Researcher: The surface this antibody Fv covers is a loop, its flanking strands and nearby helices on a Bet v I/Major latex protein domain-containing protein from flowering plants.

Target: MGKLEFELEVKCSADKFWGGMKDTTVLFPKIFSNRFKSIEVVEGDGVNVGTVRLVKYTEDTPVITFAKEKVDLLDDTNKILGYSVIDGELMTHYKSLKGRIEVVPKGEGSLVKWSLEFEKASDEVPDPILMQEYASKAFIGLDTYLLKE

Starting design: VH: QVQLVESGGGVVRPGRSLRLSCAASGFTFSKHAMNWVRQAPGKGLEWVAYIFSDDSVGYYRDSVKGRFTISRDDSKNTLYLQMNSLRTEDTAVYYCARQVFKFYKGNLAHHGLDVWGLGTTVTVSS VL: DIVMTQSPLSLSVTPGEPASISCRSSQSLLYFEDINLLDWYLQKPGHSPQLLIYLASKRFSGVPDRFSGSGSGTEYTLKISRVEAEDVGVYYCMQAIRRPYTFGQGTKLEIK

Backbone model:
């Protein structure tokens, strides 16, 4: 069992950033069209616990083609989202990948707290540092997009 | 012994359908992405389709999109290619191929199509 | 689609002599730092293809060490230090950085 985590300051208010986070099914293919071909809700309502999303990556994305993500926790009051990666090429190498996002007001902007708990399928599998890098880039890109709205 | 064996090829007229099968043995089939690759007579290799798992979507070359469907049944260790609306340019030997993904220098990377079947011949002629 | 161009398309080699085959891609195959998603395959006469090299330079299990791959970005080379009779066939490069995966046209290697 391992864990990766970081905190990132964004310029959007917590309410605005949180609203964007709940709308990533629509927003991420728009904002990151070079990575996401589509995101489709395949189970649930698209927001609440029990939602499963099928993420399809672009043909330009090396190696991976899809992931399925399940919403495990949605705490609207405290702005906490918990999710799991449950299918995709990465799951050949990880027994579990569980992410958590929290948005906290900070000054006129927000502090975004991200963590990923993971269990490797074997000792030779590295820590999933690329997922941390993608999460950071996703938050920065979402913040930039929301500020121009 | 790791092995892939294709079947289901034949001679058909344009517009007809065929279903190819690829039987896998000697390895854990469900842990590998699978591909179809074809070779027209006297020509080079041409990738056709890719699938990761039996409840995932397939990926296809443009010339077969909407006509061909890749699928797999992991309980039977079998890969399939449903070929509809066949055309003369689909005439080829069809191979199934196992794909390997491993970590290299901290990144998940393609490590080749390491096992190929013997191929099954599809001839589409009028 | 990424176009893969091999050179030469045909090669006739005296046994024991070296051989070199080049492969150019229309786009970079660099995935991350020094990870290049380029494979080499050999199709011997009457056989299905077999993997020789992956990640541009890694020999697949059981491939003799007279085969080596090199290159990065858009330029790649397969070398055979001393050609043997069993090396006859058609050599293909393939890119695996984006779908559709694409092969070069092939290079036919023959013995003089």
């Amino acid at each position: 069992m391992g864990k990766l985590e970081f905190e990132l300051e964004v310029k959007c208010s917590a309410d605005k950033f949180w609203g964007g986070m709940k709308d990533t099914t629509v927003l991420f293919p728009k904002i990151f069209s070079n990575r996401f071909k589509s995101i489709e809700v395949v189970e649930g309502d698209g927001v609440n616990v029990g939602t499963v999303r099928l993420v399809k990556y672009t043909e330009d994305t090396p190696v991976i083609t899809f992931a399925k993500e399940k919403v495990d926790l949605l705490d609207d009051t405290n702005k906490i989202l918990g999710y799991s990666v449950i299918d995709g090429e990465l799951m050949t190498h990880y027994k579990s990948l569980k992410g958590r996002i929290e948005v906290v007001p900070k000054g006129e902007g927000s502090l975004v707290k991200w963590s990923l708990e993971f269990e490797k399928a074997s000792d030779e599998v590295p820590d999933p540092i690329l997922m941390q890098e993608y999460a950071s880039k996703a938050f920065i890109g979402l913040d930039t997009y929301l500020l121009k709205e | 012994q790791v092995q892939l064996v294709e079947s289901g090829g034949g001679v058909v007229r344009p517009g007809r359908s065929l279903r190819l099968s690829c039987a896998a043995s000697g390895f854990t089939f469900s842990k590998h992405a699978m591909n179809w690759v074809r070779q027209a007579p006297g020509k080079g290799l041409e990738w056709v389709a890719y699938i990761f798992s039996d409840d995932s979507v397939g990926y296809y070359r443009d010339s077969v999109k909407g006509r061909f469907t890749i699928s797999r049944d992991d309980s039977k260790n079998t890969l399939y290619l449903q070929m509809n609306s066949l055309r003369t340019e689909d005439t080829a030997v069809y191979y199934c191929a196992r794909q390997v993904f491993k970590f290299y220098k901290g990144n998940l990377a393609h490590h080749g199509l390491d096992v190929w079947g013997l191929g099954t011949t599809v001839t589409v002629s009028s | 689609d990424i176009v893969m161009t091999q050179s030469p398309l045909s090669l006739s080699v005296t046994p024991g002599e070296p051989a070199s085959i080049s492969c150019r891609s229309s786009q970079s195959l660099l995935y991350f730092e020094d990870i290049n998603l380029l494979d080499w395959y050999l199709q011997k006469p009457g056989h299905s293809p077999q993997l020789l090299i992956y990640l541009a330079s890694k020999r697949f299990s059981g491939v003799p060490d007279r085969f080596s791959g090199s290159g990065s970005g858009t330029e790649y080379t397969l070398k055979i230090s001393r050609v043997e009779a069993e090396d006859v066939g058609v050599y293909y490069c393939m890119q695996a950085i984006r779908r559709p995966y694409t092969f070069g046209q092939g290079t036919k290697l023959e013995i003089k």

Modeller: Every structure and effect on binding here comes from computation, not experiment. Numbering is sequential along each chain, and residues without a heavy-chain or light-chain label are the target's.

Researcher: In CDR-H3, heavy-chain F101 contacts V63, E89 and H93, while heavy-chain F103 meets H93, Y94, V125 and P126. How do heavy-chain F101K and F103W change affinity?

Modeller: Predicted affinity falls, and no reliable pose emerges. Lysine may suit V63 poorly, or tryptophan may crowd its neighbours.

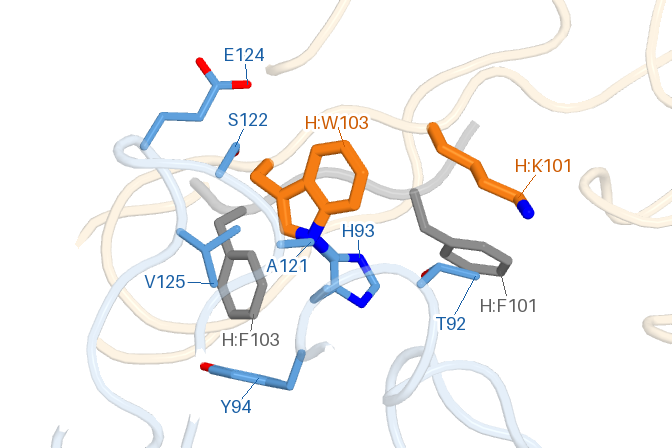
Heavy-chain F101K and F103W near H93 and Y94, with old side chains gray, new ones orange and target residues blue. Throughout, dashed lines are the polar contacts of just the one model drawn; only those that persist from model to model count as bonds in the text.

Researcher: Heavy-chain A109 grazes V63, and light-chain Y31 covers P62 and V63. Is heavy-chain A109G with light-chain Y31K better or worse?

Modeller: Worse; predicted binding drops. The placement is uncertain, but lysine probably covers this nonpolar pair less well than a ring.

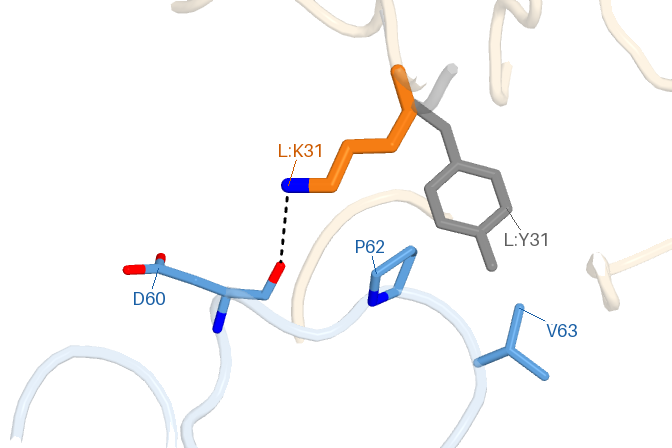
Light-chain Y31K beside P62 and V63.

Researcher: Heavy-chain D55 forms a salt bridge with K68 near the like-charged D87, and light-chain R98 forms one with D60. Does heavy-chain D55Y with light-chain R98S reduce binding?

Modeller: No, modelled binding holds. Tyrosine rests against K68, and serine skims E59 and D60. Relieving repulsion may offset the lost bridges. The start remains the current lead.

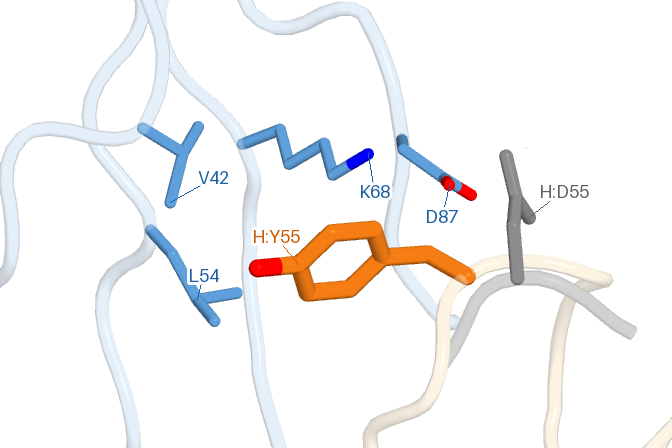
Heavy-chain D55Y near K68 and D87.

Researcher: Heavy-chain F52 lies against F66, G88 and E89, and heavy-chain L108 against V63, E89, L90 and H93. Would heavy-chain F52L and L108I give a better binder?

Modeller: No, a worse one is predicted, without a dependable structure. Both remain hydrophobic, suggesting that shape matters.

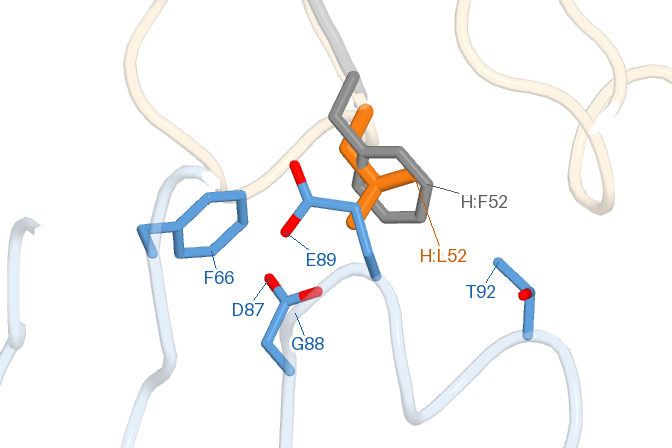
Heavy-chain F52L beside F66, G88 and E89.

Researcher: Heavy-chain G106 brushes P126, light-chain R98 pairs with D60, and light-chain R99 contacts T65 and hydrogen-bonds to I64's backbone. Is heavy-chain G106V with light-chain R98K and R99S worse?

Modeller: Yes, far worse in the prediction. New contacts are unclear, though serine probably cannot match arginine's reach.

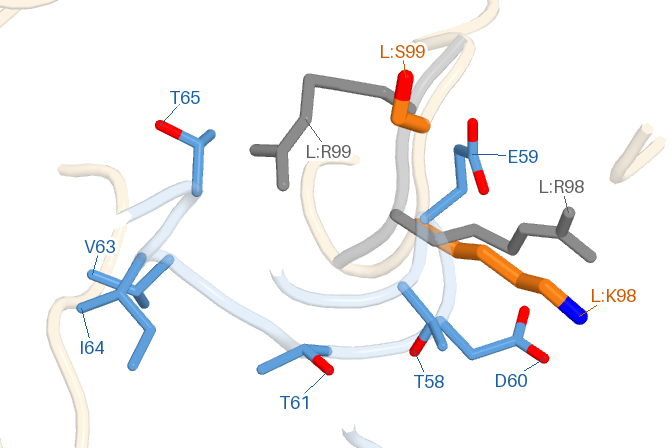
Light-chain R98K and R99S near D60, I64 and T65, overlaid on the earlier design's pose.

Researcher: Heavy-chain F103 sits among H93, Y94, V125 and P126, and light-chain I97 touches P62. Would heavy-chain F103T with light-chain I97L hold on more firmly?

Modeller: No, less firmly, the model predicts, leaving the pose unresolved. Threonine may be too small to span that patch.

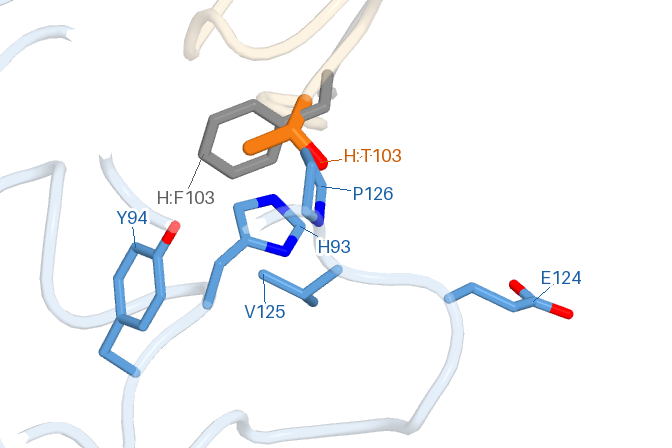
Heavy-chain F103T near H93, Y94, V125 and P126.

Researcher: In CDR-H2, heavy-chain F52 and S56 both contact F66. Describe the affinity change with heavy-chain F52N and S56M.

Modeller: Predicted affinity falls. No trustworthy pose explains it, but losing the ring beside F66 is a plausible cause.

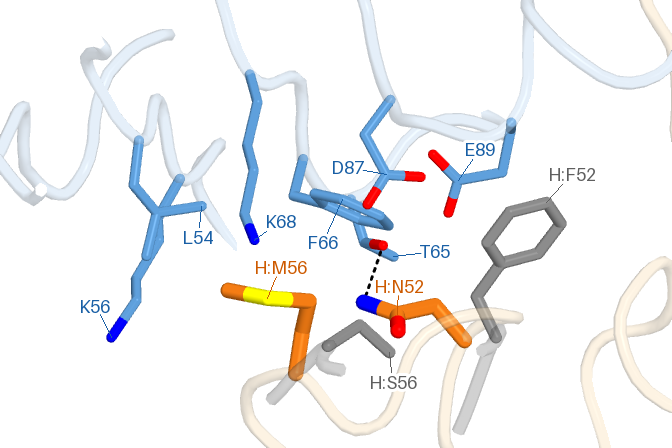
Heavy-chain F52N and S56M around F66.

Researcher: Heavy-chain G106 only grazes P126, and heavy-chain N107 meets L130. If I order heavy-chain G106R and N107V, is binding better or worse?

Modeller: Better; predicted binding improves, making this mutant the current lead. Arginine lightly contacts P126, L130 and E133, while valine sits against L130. Light-chain R99 shifts its hydrogen bond from I64's backbone to T58's. Nonpolar contact with L130 or positive charge near E133 could be responsible.

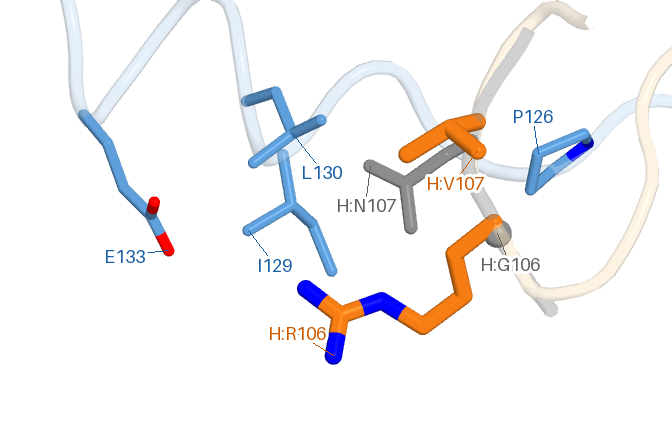
Heavy-chain G106R and N107V near P126, L130 and E133.

Researcher: Heavy-chain F101 and light-chain Y31 share V63 and also touch E89 and P62, respectively. Does heavy-chain F101W with light-chain Y31A reduce binding?

Modeller: Yes, computed binding drops sharply below the current lead's. The geometry is uncertain, but enlarging one ring and removing the other may spoil the fit around V63.

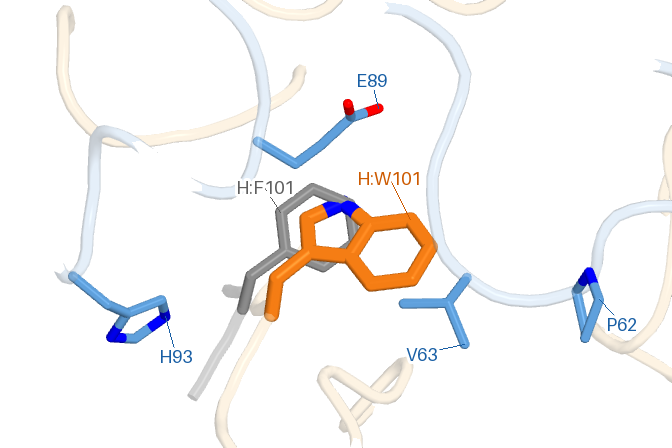
Heavy-chain F101W near V63, E89 and H93.

Researcher: Heavy-chain Y59 hydrogen-bonds to T65's backbone. Light-chain R99 bonds to the backbone at T58 and E59 and touches T65. Would heavy-chain Y59T with light-chain R99G give a better binder?

Modeller: No, a far worse one is expected, with no settled pose. Both replacements probably fall short of the loop.

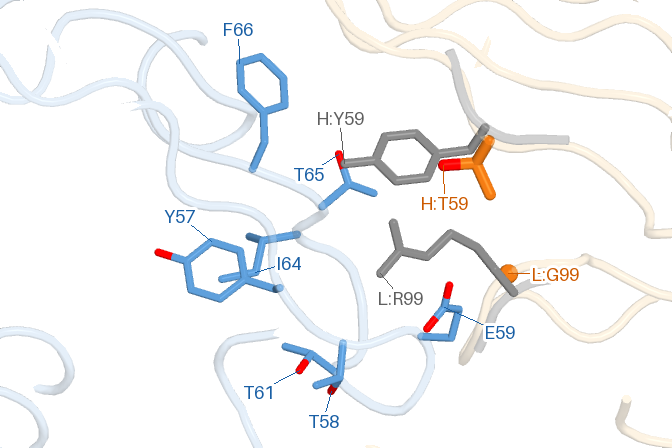
Heavy-chain Y59T and light-chain R99G near T58, E59 and T65, overlaid on the earlier design's pose.

Researcher: In CDR-L3, light-chain I97 touches P62 and light-chain R98 pairs with D60. Is the light-chain I97L and R98K mutant worse?

Modeller: No, predicted binding is comparable, and the current lead stays. Both contacts survive, presumably because hydrophobicity and charge are conserved, although light-chain R99 loses its T58 bond and E59 packing.

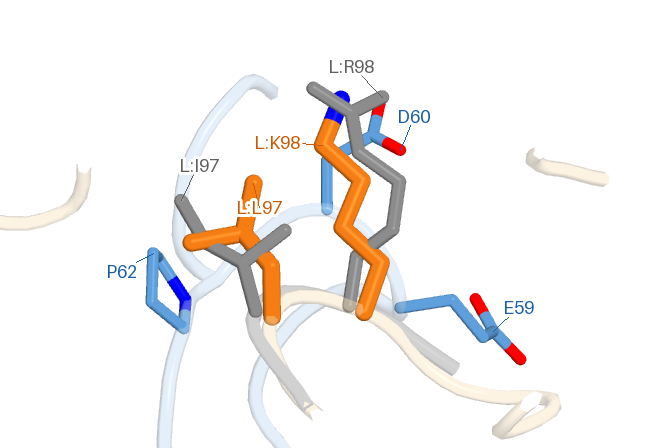
Light-chain I97L and R98K beside P62 and D60.

Researcher: Heavy-chain Y50 touches T65 and hydrogen-bonds to E89, heavy-chain F52 covers F66, G88 and E89, and heavy-chain V57 meets K56. Would heavy-chain Y50H, F52N and V57Y grip more firmly?

Modeller: No, the predicted grip is much weaker, and the pose unreliable. Lost aromatic contact, a broken hydrogen bond or crowding near K56 could each contribute.

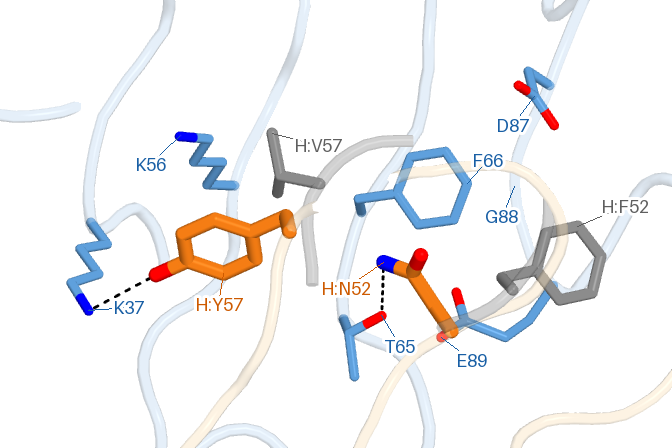
Heavy-chain F52N and V57Y near K56, F66 and E89.

Researcher: Heavy-chain V57 contacts K56, whereas heavy-chain D54 and light-chain F32 have no consistent partner. How does affinity respond to heavy-chain D54K and V57P with light-chain F32K?

Modeller: Predicted affinity rises greatly, and this becomes the current lead. Proline nestles against L54, K56 and F66. Light-chain K32 brushes L130, while heavy-chain K54 makes no lasting contact. Broader packing may help, as may positive charge near a fairly acidic site, but no mutation is isolated.

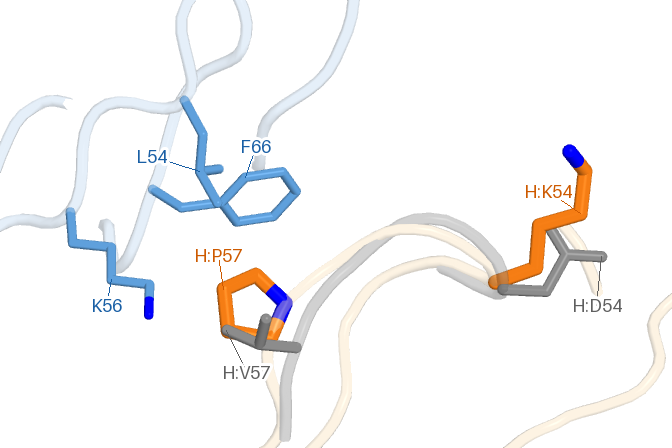
Heavy-chain V57P and D54K, shown with L54, K56 and F66.

Researcher: Heavy-chain H111 has no stable target contact, and light-chain L37 just reaches V63. Is heavy-chain H111A with light-chain L37Y better or worse?

Modeller: Better; modelled binding improves, so both join the current lead. Tyrosine covers P62 and V63, plausibly filling space leucine leaves open. Heavy-chain R106 gains a salt bridge with E133 and heavy-chain F52 reaches T92, while heavy-chain F101 loses its backbone hydrogen bond to H93. Alanine might help by letting CDR-H3 resettle.

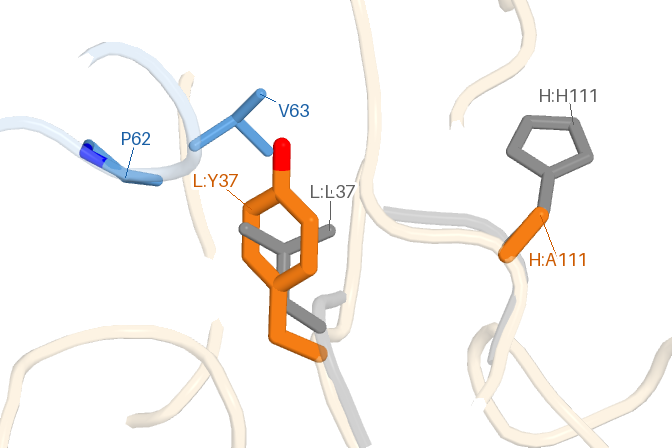
Light-chain L37Y and heavy-chain H111A, shown with P62 and V63.

Researcher: Heavy-chain V107 now only skims L130, while heavy-chain L108 contacts V63, E89, L90 and H93. Do heavy-chain V107L and L108V reduce binding?

Modeller: Yes, predicted binding falls steeply. The new leucine rests against L130, but the new valine keeps only V63 and H93. It is probably too short for E89 and L90.

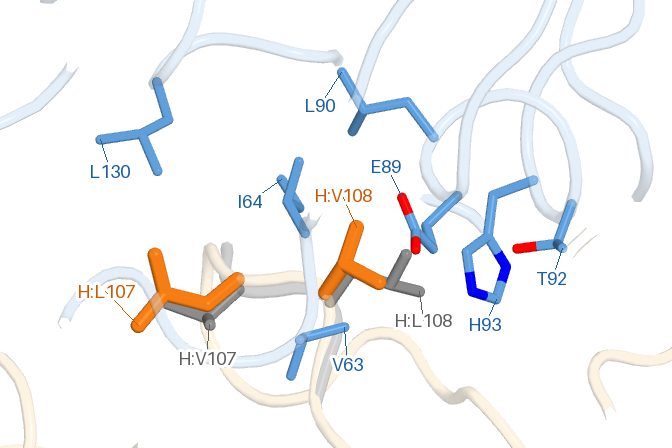
Heavy-chain V107L and L108V near V63, E89, L90, H93 and L130.

Researcher: Which design ranks highest overall?

Modeller: The one carrying heavy-chain D54K, V57P, G106R, N107V and H111A with light-chain F32K and L37Y. It has a confidently modelled interface and is predicted to bind far better than the start.

Final design: VH: QVQLVESGGGVVRPGRSLRLSCAASGFTFSKHAMNWVRQAPGKGLEWVAYIFSKDSPGYYRDSVKGRFTISRDDSKNTLYLQMNSLRTEDTAVYYCARQVFKFYKRVLAHAGLDVWGLGTTVTVSS VL: DIVMTQSPLSLSVTPGEPASISCRSSQSLLYKEDINYLDWYLQKPGHSPQLLIYLASKRFSGVPDRFSGSGSGTEYTLKISRVEAEDVGVYYCMQAIRRPYTFGQGTKLEIK

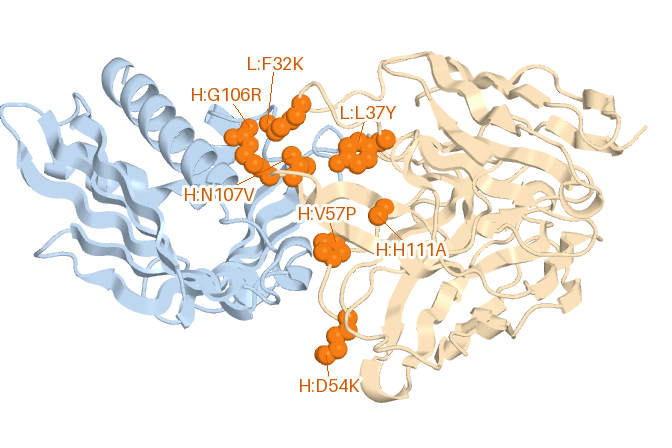
The final complex, with the target pale blue, the binder pale orange and side chains that differ from the start as orange spheres.

Researcher: What does this target want from a binder?

Modeller: Mutations come in groups, so individual preferences are inferences. The predictions favor aromatic and nonpolar coverage: heavy-chain F52 against F66, heavy-chain F101 and L108 around V63 and E89, heavy-chain F103 by Y94, and light-chain Y31 and Y37 over P62. Compact heavy-chain P57 suits the strands.

Around these, they favor heavy-chain Y50 and Y59 for hydrogen bonds, long light-chain R99 along the loop, and positive heavy-chain R106 near E133. Heavy-chain D55 and light-chain I97 and R98 appear more tolerant. The changes to avoid are shrinking, enlarging or charging the central aromatics, reshaping heavy-chain L108 and shortening light-chain R99.